# Mutating a nanobody against a DUF370 domain-containing protein

The target is a DUF370 domain-containing protein from Eubacteriales, and the sequence used here may represent a single domain of it.

Target sequence: MYVHLGADLSIPFHMIVGIFDLDAIPESAEDTLAFMARAEKDAKLDLLVPDIPRSLIVSLDRSYLSAVSAQTLRARCSDQKHLQYEDLK

The site spans helices, strands and loops. A helical face presents L33, A34, M36 and A37 between the acidic E30 and E40. The strands supply L45, L47 and L65, and the loops add L22, D23, I52 and P53. The surface is thus largely hydrophobic, with scattered negative charges.

The binder is a nanobody of 125 residues, numbered sequentially along the chain rather than by an antibody scheme.

Starting sequence: QVQLVETGGGLVQAGGSLRLSCAASGRSISRYTVAWFRQAPGTEREFVALINPGGDINYADSVKGRFVISRDNDKNMAYLQMNSLKSEDTAIYYCGAQKYGIKLLSTDPRFYLYWGQGTQVTVSS

The predicted pose of the binder on its target:
């Protein structure tokens, strides 16, 4: 089961650790900025399209900057959880 | 907290030069990416040039070869030398600082936490 993050990229749903909204970055978003800086330094931060990023997707092995909104991505992940839960039953 | 103040703006004829200064206080900016942005009436703030803590420099295509960014960490200053000025360079110029220097986000004004009040540059024909 894969979640489309934008551009041509989809990743397995179970790899997603978190989705962060970049449209609402407040002055106090230092933890998110520090994380992104470390991920970039380690060559583990990817910009999916040359457009203004709206979300940060943190996965188990790397992170992505996507032009897709965090709200849209969270909805895609919620749909995947719903399908998995129904399969288990 | 970092405070930034821009100086050096003014009126200049096309083809002329100006040097903008960005004075920082409160903390050393040596670990910050410092960038210049500009805003003309009725437009959004536009990236001009940046210099990160490692000394990497990036310019907007519209200013490459004409503008030179530099910094002096001992004086807690950054500079923008603007040469061969054109009427389309007319704008308020802002200096901004970003603590972590994220290259992929370095031209996006949303990720700059500290800003000066701006200095007006007017290029007449």
């Amino acid at each position: 089961m894969y979640v489309h993050l934008g551009a041509d990229l989809s990743i397995p749903f179970h790899m997603i650790v978190g989705i962060f909204d970049l449209d609402a970055i407040p002055e106090s978003a230092e933890d998110t900025l520090a994380f992104m800086a470390r991920a970039e330094k380690d060559a583990k931060l990817d910009l999916l399209v040359p457009d203004i990023p709206r979300s940060l997707i943190v996965s188990l092995d790397r992170s992505y900057l996507s032009a897709v909104s965090a709200q849209t991505l969270r909805a895609r992940c919620s749909d995947q959880k719903h399908l998995q839960y129904e399969d288990l039953k | 907290q970092v405070q930034l103040v821009e100086t050096g703006g003014g009126l200049v004829q096309a083809g002329g030069s100006l040097r903008l200064s960005c004075a920082a206080s409160g903390r050393s900016i040596s670990r910050y990416t410092v960038a210049w942005f500009r805003q003309a009436p009725g437009t959004e703030r536009e990236f001009v040039a940046l210099i990160n803590p490692g000394g990497d420099i990036n310019y907007a295509d519209s200013v490459k070869g004409r503008f030179v960014i530099s910094r002096d960490n001992d004086k807690n200053m950054a500079y923008l030398q603007m040469n061969s000025l054109k009427s389309e360079d007319t704008a308020i110029y802002y200096c901004g600082a970003q603590k972590y220097g994220i290259k992929l986000l370095s031209t996006d004004p949303r990720f700059y936490l500290y800003w000066g009040q701006g200095t007006q540059v007017t290029v007449s024909s």

It meets the target through its third complementarity-determining region, CDR3, where all mutations lie unless stated otherwise. Each design is made from the running best and compared with it. All structures and effects on binding described here are computed, not measured.

## 1. Design with L104->F

Binder L104 rests against target L45, L47 and L65 and makes a backbone hydrogen bond to target E40. With phenylalanine here, predicted affinity is lower, and the starting design remains the running best. The variant has no reliably modelled pose, so it is only an inference that the rigid ring fits these leucines less well.

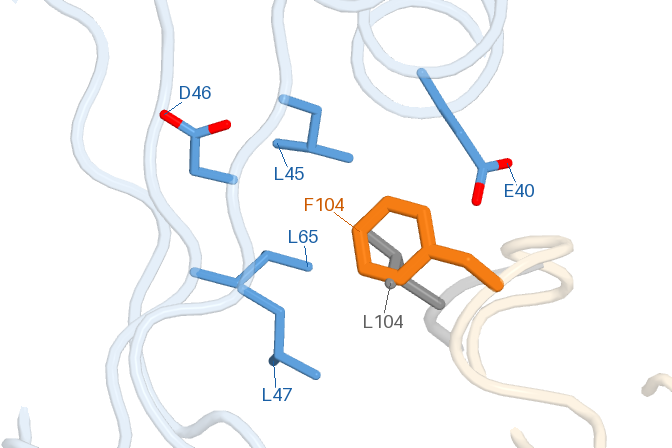
The mutation L104->F is shown with target E40, L45, D46, L47 and L65, with the old side chain in gray, the new one in orange and the target's residues in blue. The close-ups each come from a single predicted structure, whose polar contacts are dashed; the text counts only contacts that most of the models share.

## 2. Design with F111->L

Binder F111 lies against target L22, I25 and L33. Replacing it with leucine is predicted to be harmless, though it brings no gain and is not kept. L111 touches a different patch, target L47, P50 and D51. Binder Y100 now reaches target L22 and hydrogen-bonds to the backbone of P53, while binder R110 meets target P50. The binder appears to settle differently, with new contacts perhaps offsetting those lost.

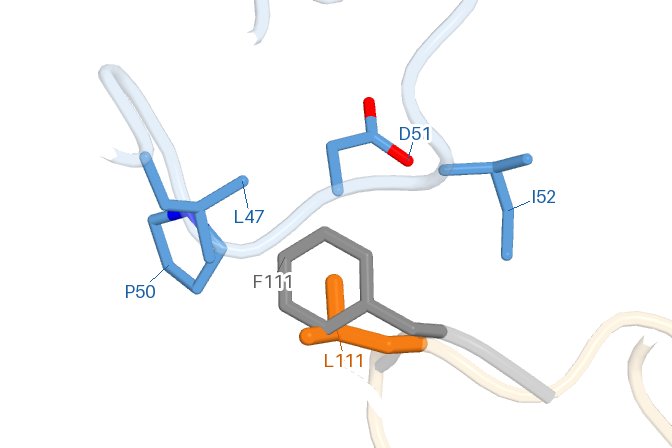
F111->L is shown near target L47, P50, D51 and I52, with the old binder laid onto the new pose.

## 3. Design with L104->Y

Tyrosine replaces the binder leucine that covers target L45, L47 and L65. Computed binding is about level, and the running best keeps L104. Y104 preserves those contacts and the backbone hydrogen bond to target E40, and also touches target D46. Since phenylalanine fares worse, the hydroxyl may help accommodate a ring at the polar edge of this patch.

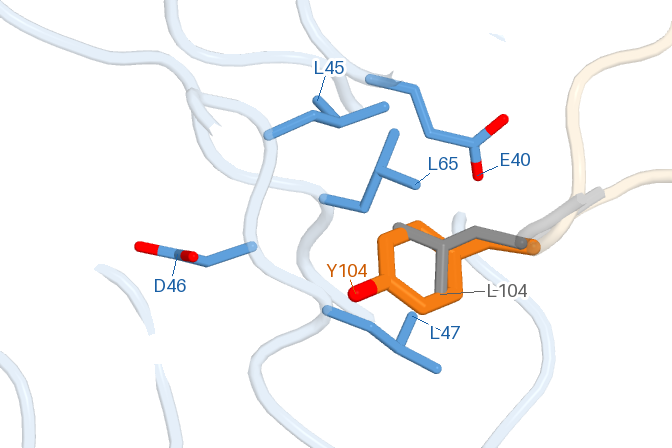
L104->Y is shown beside target E40, L45, D46, L47 and L65.

## 4. Design with L104->R

This mutation puts a long, charged side chain where binder L104 meets the leucines of the target's strands. It is expected to reduce affinity and is dropped. No dependable pose emerges. Although target E40 and D46 are nearby, a charge is probably costly to bury against leucines, a cost that neutral leucine and tyrosine avoid.

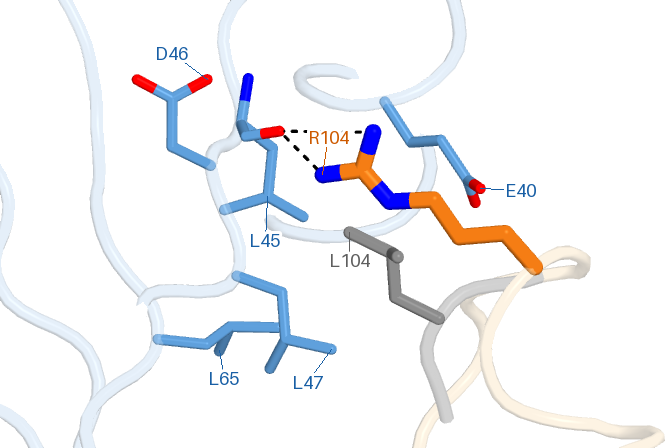
L104->R is drawn with target E40, L45, D46, L47 and L65.

## 5. Design with Y100->F + G101->H + D108->H

Binder Y100 sits on target L33, A34 and A37, while binder G101 only grazes target E40 and binder D108 scarcely reaches target I52. The combined design is expected to be a stronger binder and becomes the running best.

F100 contacts target E30, L33 and A34, H101 remains marginal at E40, and H108 now rests firmly against I52. Exchanging a carboxylate for a mostly neutral ring plausibly suits that isoleucine, particularly next to the acidic target D51. The mutations arrive together, however, so none can be given the credit alone.

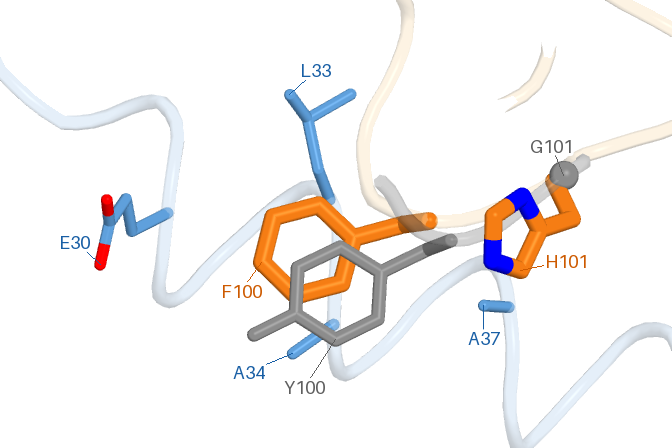
Y100->F + G101->H is shown with target E30, L33, A34 and A37.

## 6. Design with F100->I

The ring of binder F100, lying on target E30, L33 and A34, gives way to a branched aliphatic chain. Predicted affinity is essentially unchanged, so F100 stays. I100 touches target L33, A34 and A37, while binder F111 loses target I25 and binder L113 loses target L33. This part of the helix seems to accept hydrophobic bulk without requiring a ring.

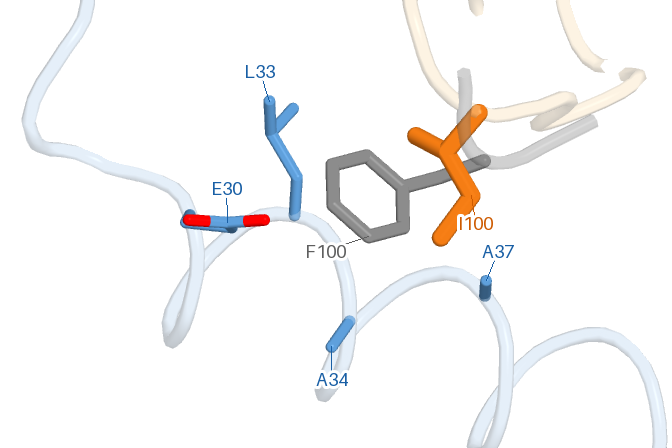
F100->I is shown against target E30, L33, A34 and A37.

## 7. Design with F100->Y + K103->L

Binder F100 contacts target E30, L33 and A34, and binder K103 both leans on target E40 and makes a backbone hydrogen bond to it. Computed binding goes down with this pair, and the design is set aside. Y100 adds target A37 to its contacts, and binder R110 gains target I25. L103 keeps the hydrogen bond but no longer lies against E40. Losing a positive side chain beside that glutamate is a plausible cause, though this design alone cannot separate the mutations.

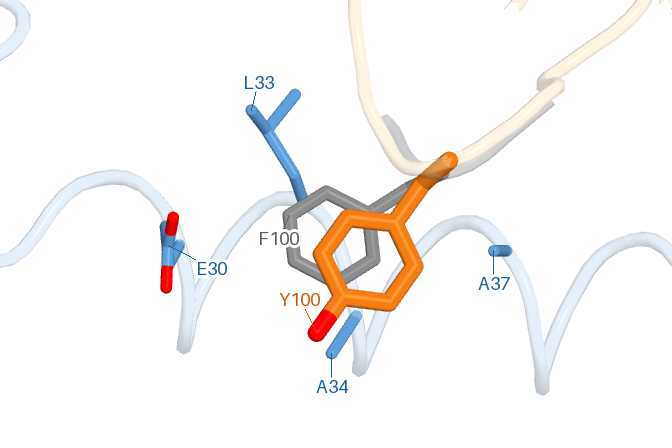
F100->Y is drawn beside target E30, L33, A34 and A37.

## 8. Design with I102->T

Binder I102 nestles against target L33, M36 and A37. The threonine variant is expected to be a much weaker binder and is discarded. It cannot be placed on the target with confidence. Threonine retains the branching of isoleucine but is shorter and carries a hydroxyl, so it probably covers less of the helix while bringing a polar group to a nonpolar surface.

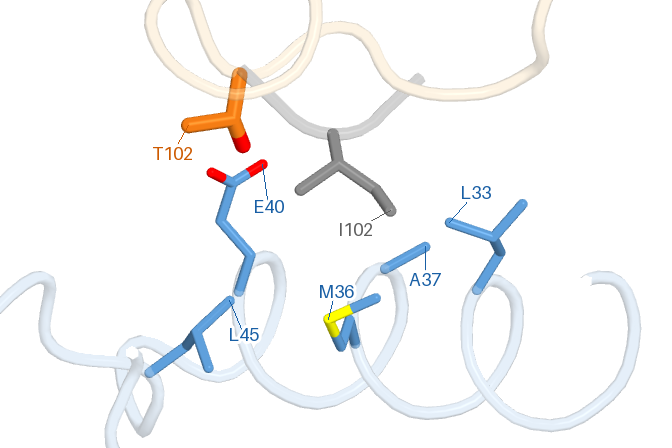
I102->T is shown with target L33, M36, A37, E40 and L45, with the variant laid onto the earlier design's pose.

## 9. Design with L105->W + L113->I

Binder L105 sits among target M36, P53 and L65, and binder L113 touches target A29 and L33. Together the mutations are predicted to be very harmful, and both leucines are retained. The model gives no trustworthy arrangement from which to read new contacts. Tryptophan may be too large for the spot where helix, loop and strand meet, although the altered branching at position 113 could also matter.

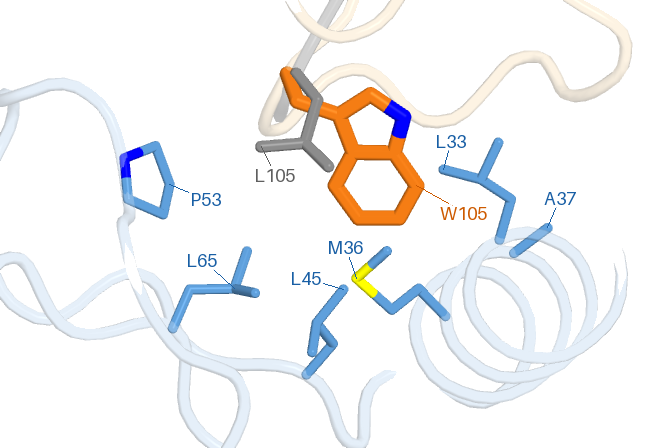
L105->W is shown among target L33, M36, A37, L45, P53 and L65, with the variant superimposed on the earlier design's pose.

## 10. Design with L105->W + R110->K

Tryptophan again replaces binder L105 at target M36, P53 and L65. Lysine replaces binder R110, which forms a salt bridge with target D23 and touches I52. Predicted affinity is lower, and the running best stands. The pose is again uncertain. The shared tryptophan strengthens the suspicion of crowding at position 105, but neither design tests it alone.

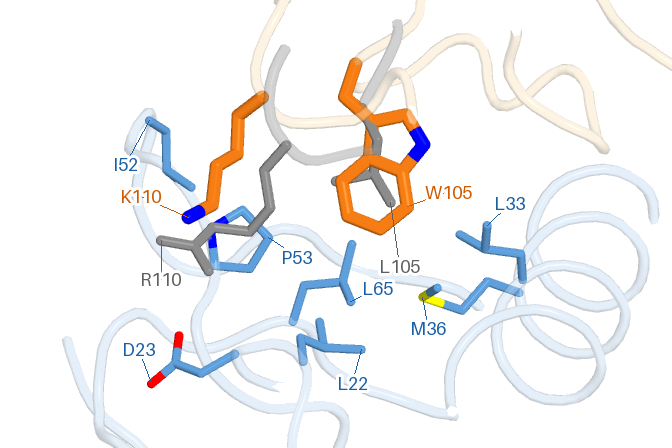
L105->W + R110->K is shown with target L22, D23, L33, M36, I52, P53 and L65.

## 11. Design with F100->Y

Binder F100, on target E30, L33 and A34, reverts to the starting tyrosine, with H101 and H108 still present. The mutation is expected to enhance affinity, and this design becomes the running best.

Y100 keeps those contacts and extends to target A37, which may account for the gain. Elsewhere, binder F111 trades target L22, I25 and P53 for L33, and binder L113 gains target E27. Design 7 differs from this one only by K103->L, which identifies that mutation as its liability. The result also suggests that design 5 owes its gain to one or both histidines.

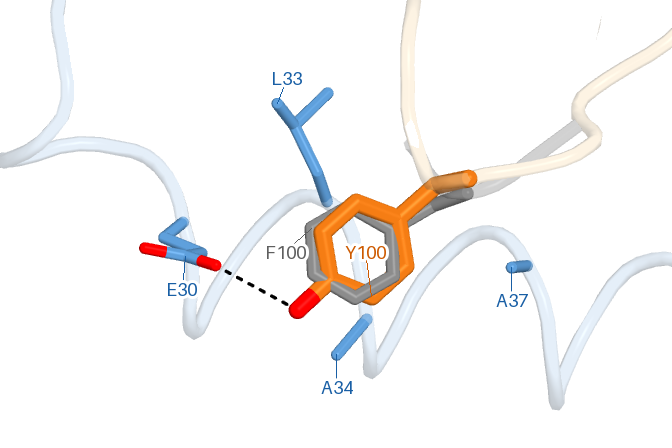
F100->Y is shown with target E30, L33, A34 and A37.

## 12. Design with I57->T + H101->Y

Binder I57, in CDR2, has no persistent contact with the target, and binder H101 only brushes target A37 and E40. Computed binding goes up, and both mutations are carried forward. T57 still makes no lasting contact, and Y101 is as peripheral as the histidine. Binder Y100 loses target A37, and binder F111 loses target L33. The contacts do not explain the gain, and neither mutation can be singled out.

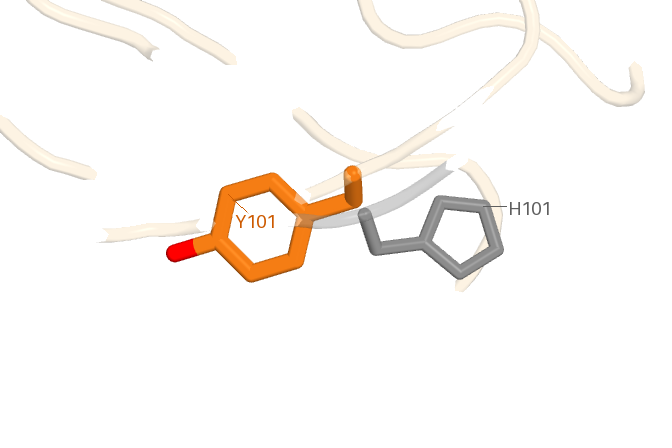
H101->Y is shown in close-up, with no target residue near enough to be drawn.

## 13. Design with L105->N + Y112->R

Binder L105 contacts target M36, P53 and L65, whereas binder Y112 merely skims target P26. With asparagine and arginine in their places, predicted affinity is far lower, and neither is adopted. No convincing pose is found. Asparagine is close to leucine in size, so its polar amide in a hydrophobic spot is a likely cause, though a contribution from R112 cannot be excluded.

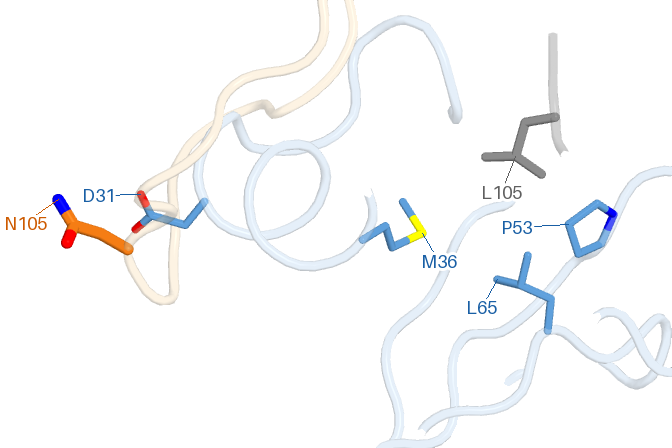
L105->N is shown with target D31, M36, P53 and L65, with the variant overlaid on the earlier design's pose.

## 14. Design with Y100->G + F111->Y

Binder Y100 covers target E30, L33 and A34, while binder F111 by now makes only glancing contact with target I25 and P26. This design is expected to be a weaker binder and is not kept. G100 has no stable contact with the target, and Y111 stays marginal. The lost cover over the helix is the likelier explanation, and glycine may also loosen the loop.

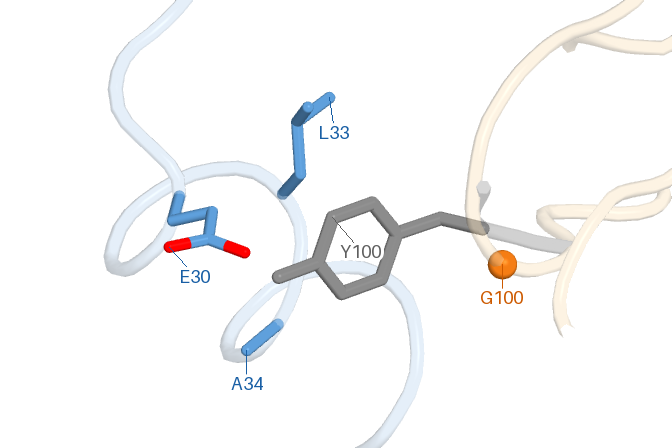
Y100->G is drawn with target E30, L33 and A34.

## 15. Design with H108->D + L113->A

Binder H108, which rests on target I52, returns to aspartate, and binder L113, on target P26 and E27, is shortened to alanine. Computed binding goes down sharply, leaving the running best unchanged. The variant has no reliable pose. Aspartate may be unwelcome near target I52 and D51, and alanine may be too short to reach P26 and E27, but the share of each is unknown.

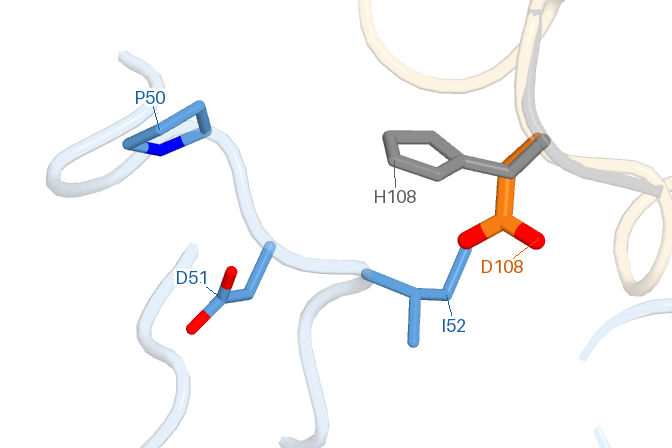
H108->D is shown near target P50, D51 and I52, with the variant placed on the earlier design's pose.

## 16. Design with L113->K

Here binder L113, against target P26 and E27, is mutated alone. Lysine is predicted to be harmful, so leucine stays. K113 keeps P26 but loses E27, forming no salt bridge with it, although binder R110 regains its bridge to target D23. Position 113 appears to benefit more from nonpolar packing than from a charge opposite to that of its neighbour.

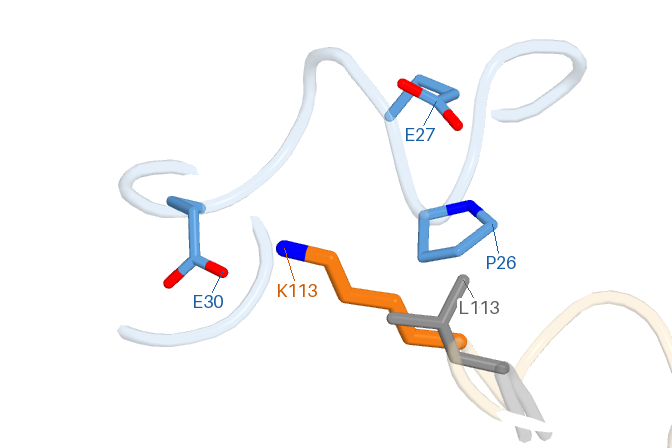
L113->K is shown beside target P26, E27 and E30.

## 17. Design with Y100->F + L105->I + R110->K

Binder Y100 lies on target E30, L33 and A34, binder L105 meets target M36, P53 and L65, and binder R110 hydrogen-bonds to the backbone of target D23. These conservative mutations are together expected to reduce affinity and are not carried forward.

F100 adds target A37. K110 forms a salt bridge with target D23, touches I52 and hydrogen-bonds to the backbone of P53. I105, however, retains only target P53. Binder F111 gains target L22 and P53, and binder L113 shifts from target P26 and E27 to I25. The new contacts may fail to repay the poorer fit at 105 and the loss of the tyrosine favored in design 11.

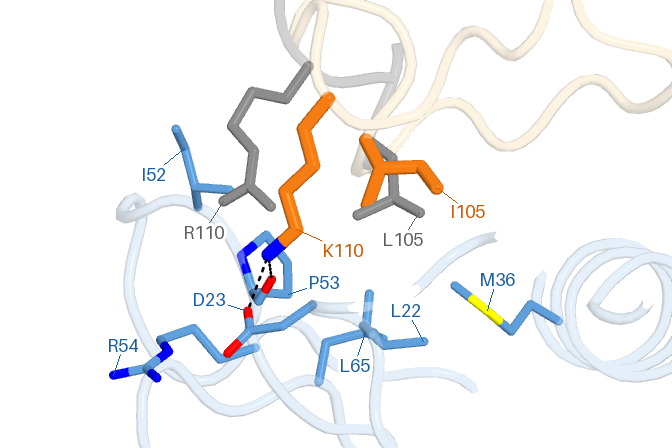
R110->K + L105->I is shown with target L22, D23, M36, I52, P53, R54 and L65.

## The overall best design and what the target favors

Design 12 is the overall best and is expected to be a much stronger binder than the start, although its modelled interface is only moderately confident. Its net mutations are I57->T + G101->Y + D108->H.

Final sequence: QVQLVETGGGLVQAGGSLRLSCAASGRSISRYTVAWFRQAPGTEREFVALINPGGDTNYADSVKGRFVISRDNDKNMAYLQMNSLKSEDTAIYYCGAQKYYIKLLSTHPRFYLYWGQGTQVTVSS

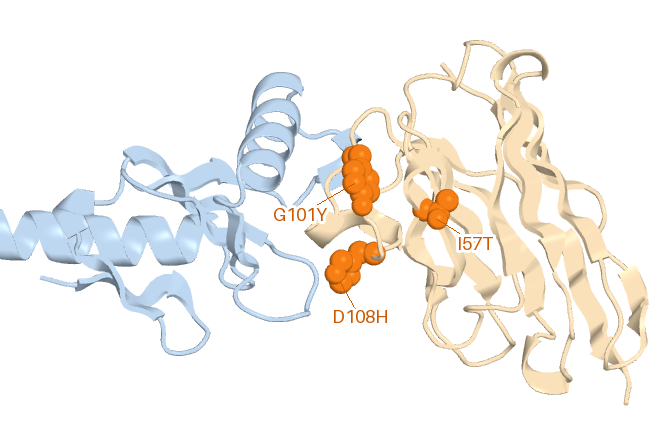
The whole final complex is shown with the target in pale blue, the binder in pale orange and the side chains that differ from the start as orange spheres.

The predictions favor a CDR3 with a closely fitted hydrophobic core: binder I102 on target M36 and A37, binder L104 on target L45, L47 and L65, and binder L105 among target M36, P53 and L65. Position 100 is best served by a bulky residue over the helix, preferably tyrosine. At the margins, the predictions favor binder H108 against target I52 and binder L113 against target P26 and E27. Binder T57 and Y101 are predicted to be helpful as a pair, for no evident reason.

Polar contacts complete the modelled interface. Binder K99, never mutated here, forms a salt bridge with target E30, and binder R110 hydrogen-bonds to the backbone of target D23. Binder K103 and L104 make backbone hydrogen bonds to target E40, with lysine preferred over leucine at 103.

The predictions argue against threonine at binder position 102, lysine at 113, and arginine or phenylalanine at 104, where tyrosine is tolerated. On the less direct evidence of combined mutations, they also discourage glycine at 100, aspartate at 108, alanine at 113, and changes to the size, polarity or branching of L105.